Minibinder mutations against a Corynebacterium DUF3239 protein

The target was a DUF3239 domain-containing protein from Corynebacterium.

Target sequence: MGKTQQLYDSHPLAPAVITENTGTTVTLTALVNTNVDPALPPRWGVTSLVVKPIPNTGDKIGTRVPVTAVGAQRSTHDKNHWQTITPMPIAWATPDEDVIATARKSVPQEQWHVLDKARKKDAVIQDSKNSLVLI

Starting binder sequence: SLYYYYKNEAKRIAKVFAKFHKAEAKEYKKKTGKKLGYYADAYYNKDDDEFVIVVDINGQDFEIGLPVNQ

Here is the predicted structure of the unmutated complex.
């Protein structure tokens, strides 16, 4: 078990998909666990980023993109939940296609399904650009 | 103030990204014999209310905007 796995323990792997493509940017929509305590049953949220095309990654709508979920903010009144989570594609850390593919396969299939259902609603995609959207 | 809070969060996120990159670059060198060039930093752009992360992978520079709230 390498040091990368220890980092995933602190910043869990999560599923993301490309949900929009403008030709110069893509929208990356991720399913993330908003519970600070990872031992609790997951409390799912959706967050989206508009970014430049991700290196070594296809840009088609529906492309599955493994990310790490980095909790970036907490409320002084809600210490049990992340207020924001930054989904960081694995491809931003490495060009190694084997690492990226392994990360994609390591995300449980049920999480991809939950994300696929949530992203059918355009309002979820648009609202999640500005805040975590609980589902 | 909220500005300094977000500035500190940008630095924290950049440090997390740098740790991932450093670990992956070390494993990549073991695996391939090749050294990955890496650099990551972040700053808060208040005009667009976003973090801007600058990344260099194998001599290619990227700027990646990350919205921070709202």
């Amino acid at each position: 078990m390498g040091k990368t796995q220890q980092l995933y323990d602190s910043h869990p792997l999560a599923p993301a998909v490309i949900t929009e493509n403008t030709g110069t940017t893509v929208t990356l929509t991720a399913l993330v666990n908003t519970n600070v305590d990872p031992a609790l049953p997951p409390r799912w949220g959706v967050t989206s980023l508009v970014v430049k095309p991700i290196p070594n990654t296809g840009d088609k709508i529906g492309t599955r993109v493994p990310v790490t979920a980095v909790g970036a903010q907490r409320s002084t009144h809600d210490k049990n939940h992340w207020q924001t989570i930054t989904p960081m594609p694995i491809a931003w850390a490495t060009p190694d296609e084997d690492v990226i593919a392994t990360a994609r396969k390591s995300v449980p299939q049920e999480q991809w399904h939950v994300l696929d259902k949530a992203r059918k609603k355009d309002a979820v995609i648009q609202d999640s650009k500005n805040s975590l959207v609980l589902i | 103030s909220l500005y300094y809070y977000y500035k500190n969060e940008a630095k924290r996120i950049a440090k997390v990204f740098a740790k991932f990159h450093k670990a992956e670059a070390k494993e990549y060198k073991k695996k391939t014999g090749k050294k990955l060039g890496y650099y990551a930093d972040a700053y808060y752009n208040k005009d667009d209310d976003e973090f801007v992360i600058v990344v260099d992978i194998n001599g290619q520079d990227f700027e990646i905007g990350l919205p921070v709230n709202q």

All structures here were generated by modelling, and the effects on binding were predicted from those interfaces, not measured.

The first candidate changed the binder from F to S at position 20 and from I to K at position 64, and it was strongly disfavored by the calculation. F20, on the binder's helix, had rested against target L7, Y8, H11 and T68, while I64, on its third strand, had covered target W92. The candidate could not be placed reliably on the target. Polar side chains probably suited these largely nonpolar surfaces poorly, though either mutation could have been responsible.

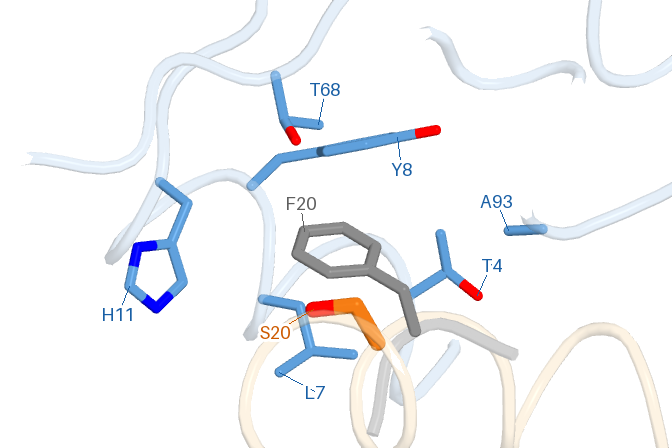
F to S at position 20, overlaid on the earlier pose near target L7, Y8, H11 and T68, with the old side chain gray, the new one orange and target residues blue. Throughout, dashed lines are the polar contacts of just the one model drawn; the text goes by what most predictions agree on, which may be fewer bonds.

With K to S at position 19, computed binding stayed about level. Both the lysine and the serine lay against target L7 from the binder's helix, so neither length nor positive charge seemed necessary there. The starting design remained the running best.

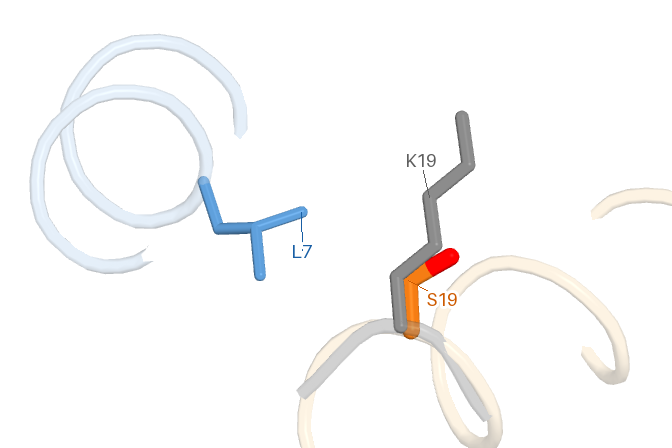
K to S at position 19, beside target L7.

Mutating V to S at position 16 weakened the modelled interaction. The valine, also on the helix, had touched target H11 and V70, whereas the serine only hydrogen-bonded to H11. Binder F20 also traded its contact with target H11 for I90 and A93. The new hydrogen bond apparently did not make up for the lost nonpolar packing.

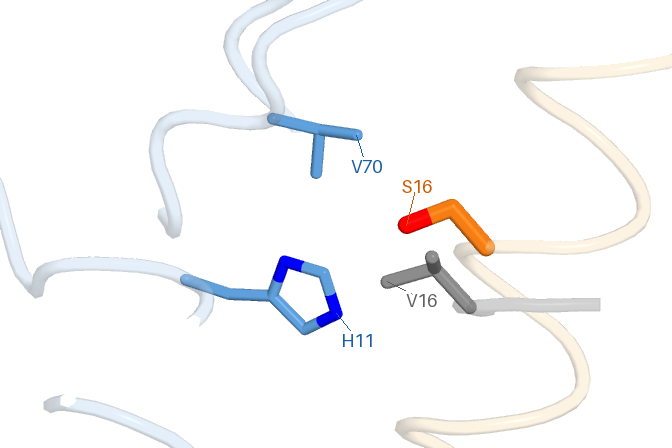
V to S at position 16, with target H11 and V70.

The next candidate paired F to V at position 20 with L to F at position 36, and computed binding went down. No dependable pose emerged to show what replaced the contacts of F20, or those of the binder's loop residue L36 with target P95. Both sites stayed hydrophobic, which suggested that size or shape mattered at one or both.

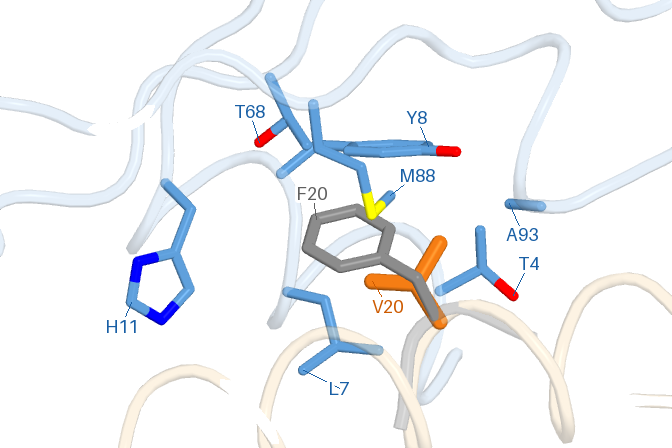
F to V at position 20, among target L7, Y8, H11, T68 and M88.

Y to M at position 28, together with P to A at position 67, made the modelled interaction much weaker. Y28, late in the binder's helix, had lain against target P95 and D96, while P67, in a binder loop, had only grazed target K129. The candidate's placement was uncertain. Aromatic rings stack well on proline, so losing the tyrosine was a plausible cause, but its effect was not isolated.

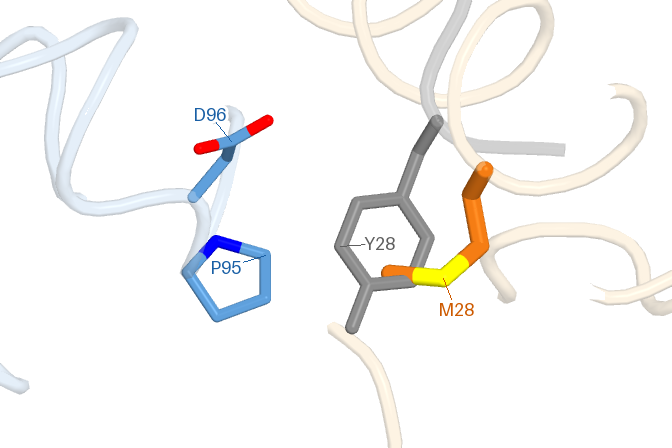
Y to M at position 28, overlaid on the earlier pose beside target P95 and D96.

Computed binding fell sharply with R to V at position 12 and E to D at position 63. From the binder's helix, R12 had hydrogen-bonded to the backbone of target G71, which a valine side chain cannot do. E63, on the third strand, had made no consistent contact with the target. That made the arginine the likelier loss, although the model gave no trustworthy pose to check.

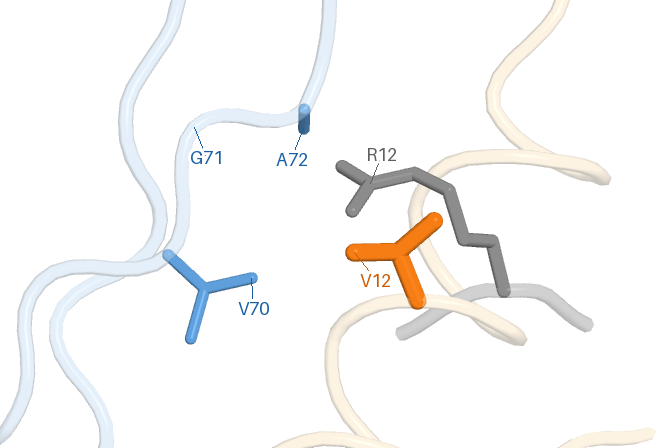
R to V at position 12, overlaid on the earlier pose near target V70, G71 and A72.

On its own, F to M at position 20 was disfavored by the calculation. The ring's contacts with target L7, Y8, H11 and T68 gave way to an uncertain binding arrangement. Methionine is hydrophobic but flexible, and it may have filled this site less firmly.

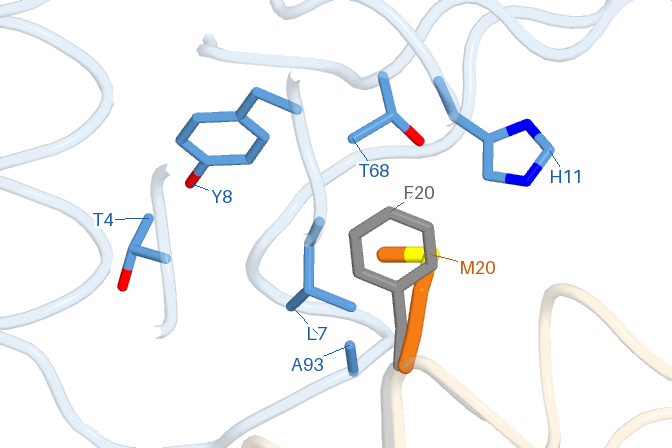
F to M at position 20, with target L7, Y8, H11 and T68.

H to L at position 21 made the modelled interaction much stronger. The histidine, midway along the binder's helix, had touched target A93 and hydrogen-bonded to its backbone, and the leucine kept only the packing. Binder F17 gained contact with target V70, and binder K31 with target D96. Binder E24 left target T4 and T94 and hydrogen-bonded to Y8. A nonpolar neighbor probably suited A93 and let the helix settle better, outweighing the lost bond. This candidate became the running best.

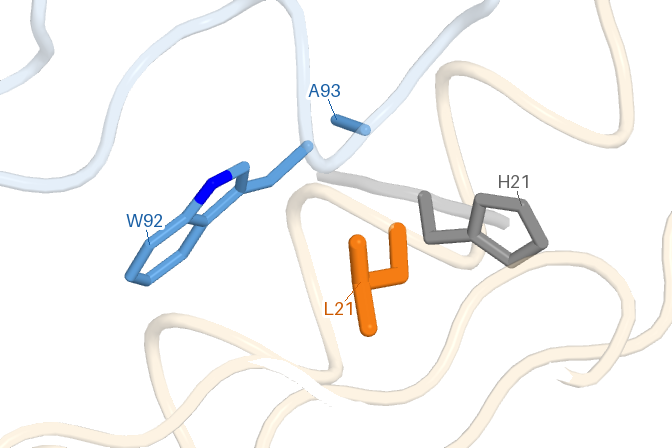
H to L at position 21, next to target W92 and A93.

On that background, F to Y at position 20 sent computed binding far down. F20 had been touching target M88 as well as L7, Y8, H11 and T68, and the tyrosine version found no convincing pose. The only addition was a hydroxyl, so the site appeared to lack either room or a hydrogen-bonding partner for it.

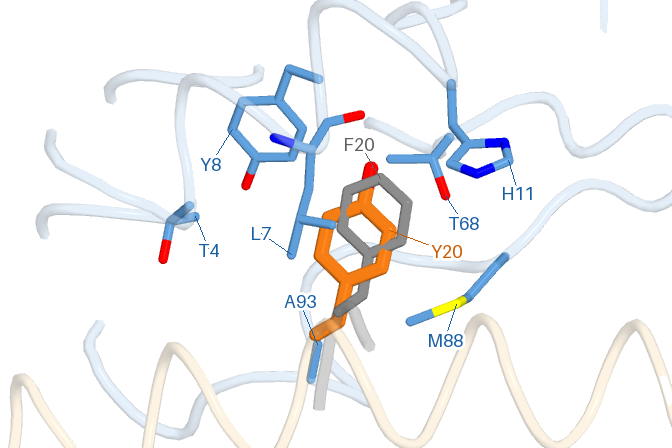
F to Y at position 20, surrounded by target L7, Y8, H11, T68 and M88.

The calculation strongly disfavored F to D at position 20 combined with A to I at position 23. A23, on the binder's helix, had only brushed target T4 and L7, and the new candidate could not be positioned with any certainty. Burying a carboxylate where F20 had met target L7 and M88 would be costly, though crowding by the isoleucine could also have contributed.

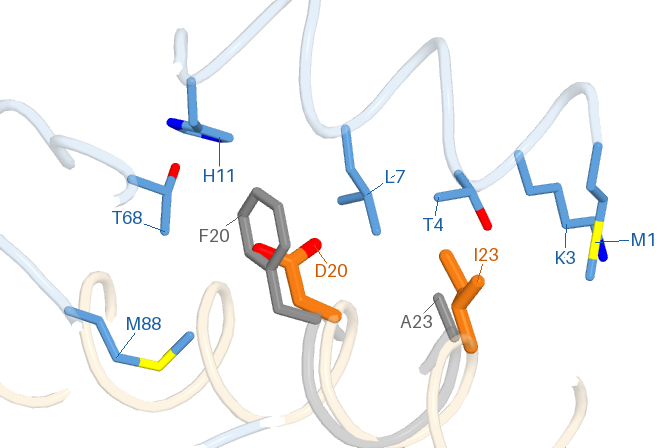
F to D at position 20 and A to I at position 23, overlaid on the earlier pose near target T4, L7, T68 and M88.

After L to A at position 36, the modelled interaction was far weaker. The leucine had reached from a binder loop to target P95, and with alanine the pose was no longer well defined. A methyl group was probably too short to cover the proline, or to support the binder's own structure there.

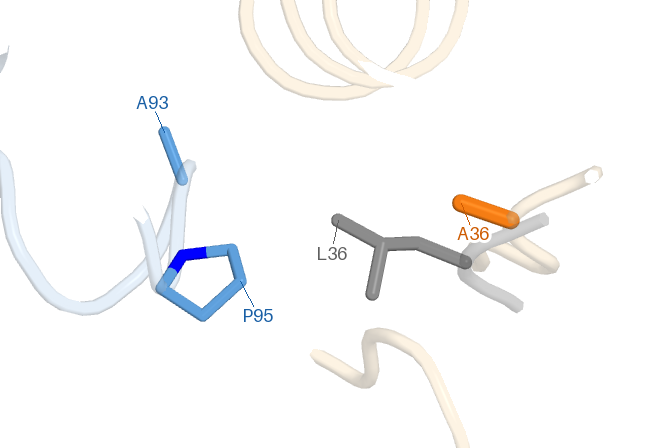
L to A at position 36, near target A93 and P95.

A candidate with E to L at position 9 and F to I at position 17, both on the helix, lowered computed binding greatly. E9 had skimmed target A72 and Q73, and the leucine skimmed T86 instead. F17 had covered target V70, T86 and M88, whereas the isoleucine met M88 and W92. The whole binder shifted, losing its contacts from Y5 to the target Q73 backbone, I13 to target V70 and K19 to target L7. New ones, including a salt bridge from binder E50 to target K52, did not compensate. The ring may have held the helix in register, but it was not changed alone.

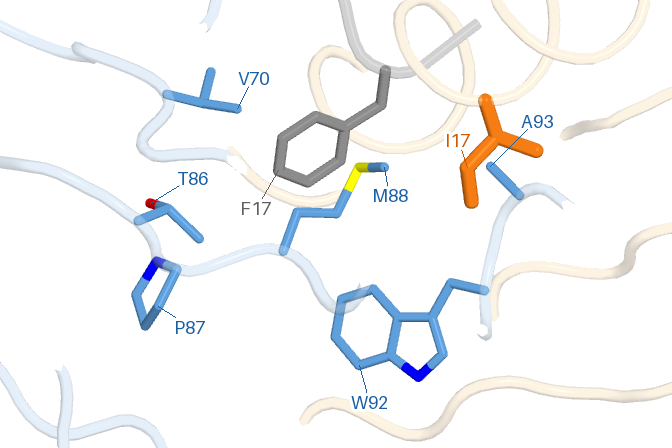
F to I at position 17, with target V70, T86, M88 and W92.

Y to L at position 5 with E to N at position 24 was favored by the calculation. Y5, early in the helix, had touched target Q73 and hydrogen-bonded to its backbone, while the leucine made no lasting contact. The asparagine kept the glutamate's contact with target A93, lost its hydrogen bond to Y8 and added contact with T94. Binder E9 formed a salt bridge with target R74, and binder Q70 met target S131. The salt bridge may have helped, as may removing a negative charge near the target's acidic stretch around D96. Both mutations were carried into the running best.

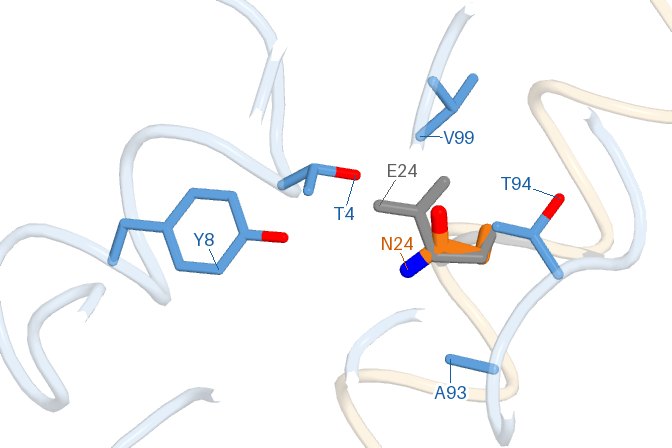
E to N at position 24, near target Y8, A93 and T94.

The modelled interaction weakened greatly with K to Q at position 31 and I to V at position 57. K31, on the binder's helix, had formed salt bridges with target D96 and D98, and the neutral glutamine did not stay in contact. I57, on the second strand, had sat against target W92 and A93, but the shorter valine hardly reached W92. Binder Q70 also left target S131. Lost charge pairing and lost packing were both plausible causes.

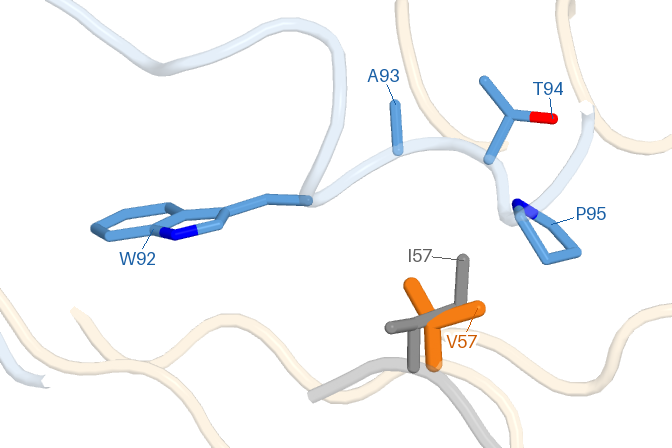
I to V at position 57, beside target W92 and A93.

Computed binding went up with F to I at position 20 and I to L at position 57. The new I20 kept the ring's contacts with target L7, Y8, T68 and M88, giving up H11. L57 lay against target A93 and T94 instead of W92 and A93. Binder N24 hydrogen-bonded to target Y8 and left T94, and binder Q70 lost target S131. Position 20 thus did not require a ring, at least alongside L57. Isoleucine, larger than valine and stiffer than methionine, may have fitted well, but the gain belonged to the pair, and both entered the running best.

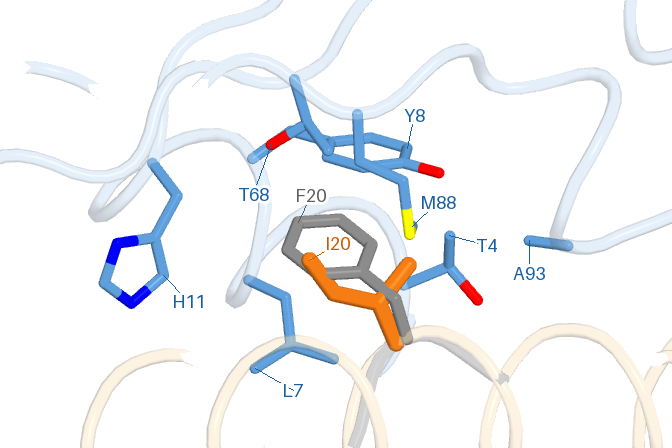
F to I at position 20, among target L7, Y8, H11, T68 and M88.

A to Q at position 23 plus L to M at position 57 left the modelled interaction essentially unchanged. The glutamine touched target K3 and L7, where the alanine had touched T4. The methionine added target W92 and P95 to the leucine's A93 and T94, and binder K31 gained packing against target D96. The wider contact brought no predicted benefit, perhaps because flexible side chains are costly to hold still, and neither mutation was kept.

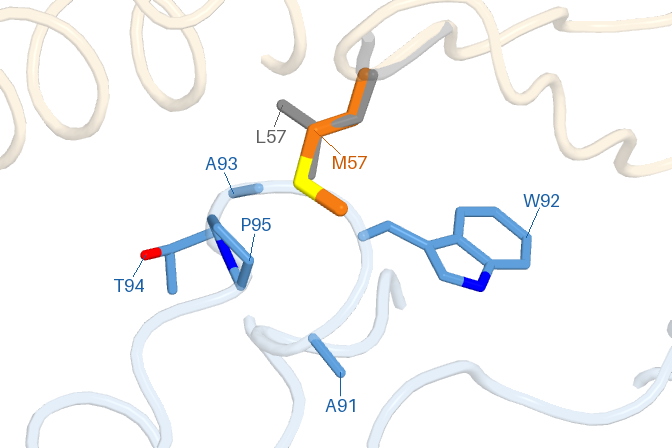
L to M at position 57, along target W92, A93, T94 and P95.

With F to K at position 62, computed binding dropped. F62, on the binder's third strand, had rested on target K52, P55 and W92. The lysine retained P55 and W92 but not K52, which also lost its hydrogen bond to the backbone of binder D61. Binder E9 gained a hydrogen bond to target T84, and binder K31 added packing against target D96. The lysine was probably a poorer cover than the ring, and its charge may have repelled target K52.

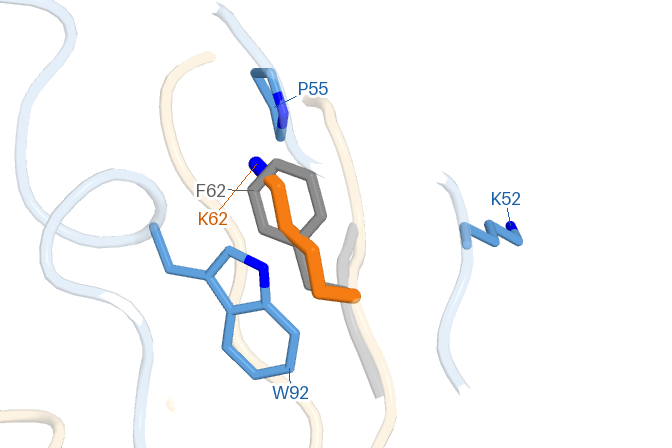
F to K at position 62, with target K52, P55 and W92.

E to K at position 27 with F to I at position 62 was heavily disfavored by the calculation. E27, on the binder's helix, had hydrogen-bonded to target T4, while the lysine found no stable partner. The isoleucine reached only target W92. Binder E9 again bonded to target T84, but binder R12, I20 and V55 lost target G71, T68 and M88, respectively. Both replacements of F62 suggested that a broad ring suited this patch, although the charge reversal at position 27 may have shared the blame here.

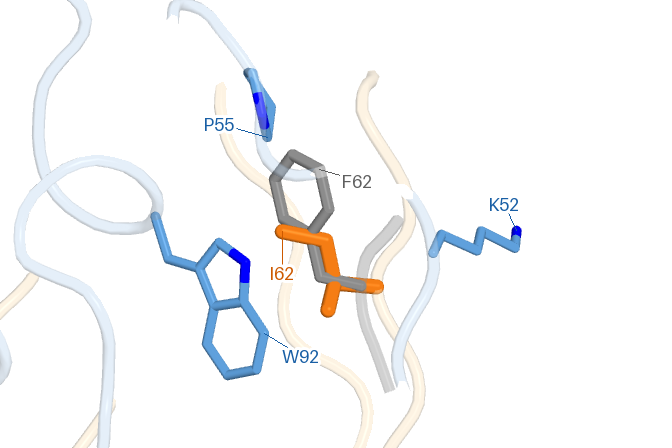
F to I at position 62, near target K52, P55 and W92.

The best design overall carried Y to L at position 5, F to I at position 20, H to L at position 21, E to N at position 24 and I to L at position 57. Its interface was modelled with confidence, and its computed binding was far stronger than that of the starting design.

Final binder sequence: SLYYLYKNEAKRIAKVFAKILKANAKEYKKKTGKKLGYYADAYYNKDDDEFVIVVDLNGQDFEIGLPVNQ

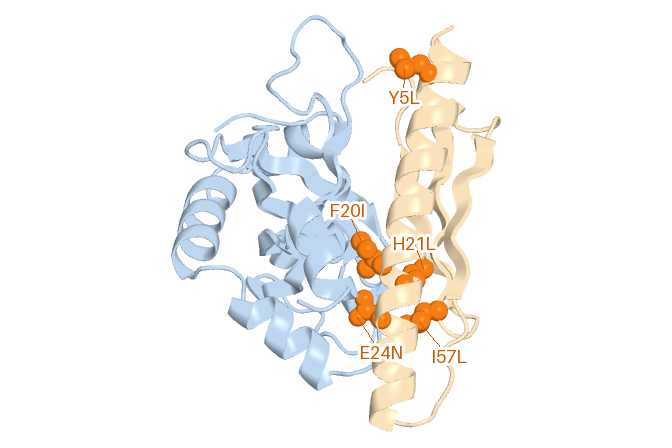
The whole final complex, with the target pale blue, the binder pale orange and the side chains that differ from the start as orange spheres.

The predictions favored a binder helix with a closely fitted nonpolar face. The clearest cases, from single mutations, were leucine at position 21 against target A93 and valine at position 16 against target H11 and V70. Position 20, facing target L7, Y8, T68 and M88, did well with phenylalanine, or with isoleucine alongside L57. Binder I13 and F17 covered the target strands around V70. Beyond the helix, the calculation preferred leucine at position 36 on target P95 and phenylalanine at position 62 on target K52, P55 and W92. Leucine or methionine served at position 57 near target A93 and T94, while binder V55 and I64 also covered target W92.

Around this core, the favored design paired binder E9 with target R74 and binder K31 with target D96 and D98. It had hydrogen bonds from binder R12, N24 and E27 to the target G71 backbone, Y8 and T4, respectively, and it laid binder Y28 on target P95. These positions were only changed in pairs, so their individual worth was less certain. Position 19 tolerated a small polar residue. The predictions argued against serine at position 16, methionine or tyrosine at position 20, alanine at position 36 and lysine at position 62, and more broadly against shrinking the nonpolar core or putting polar groups into it.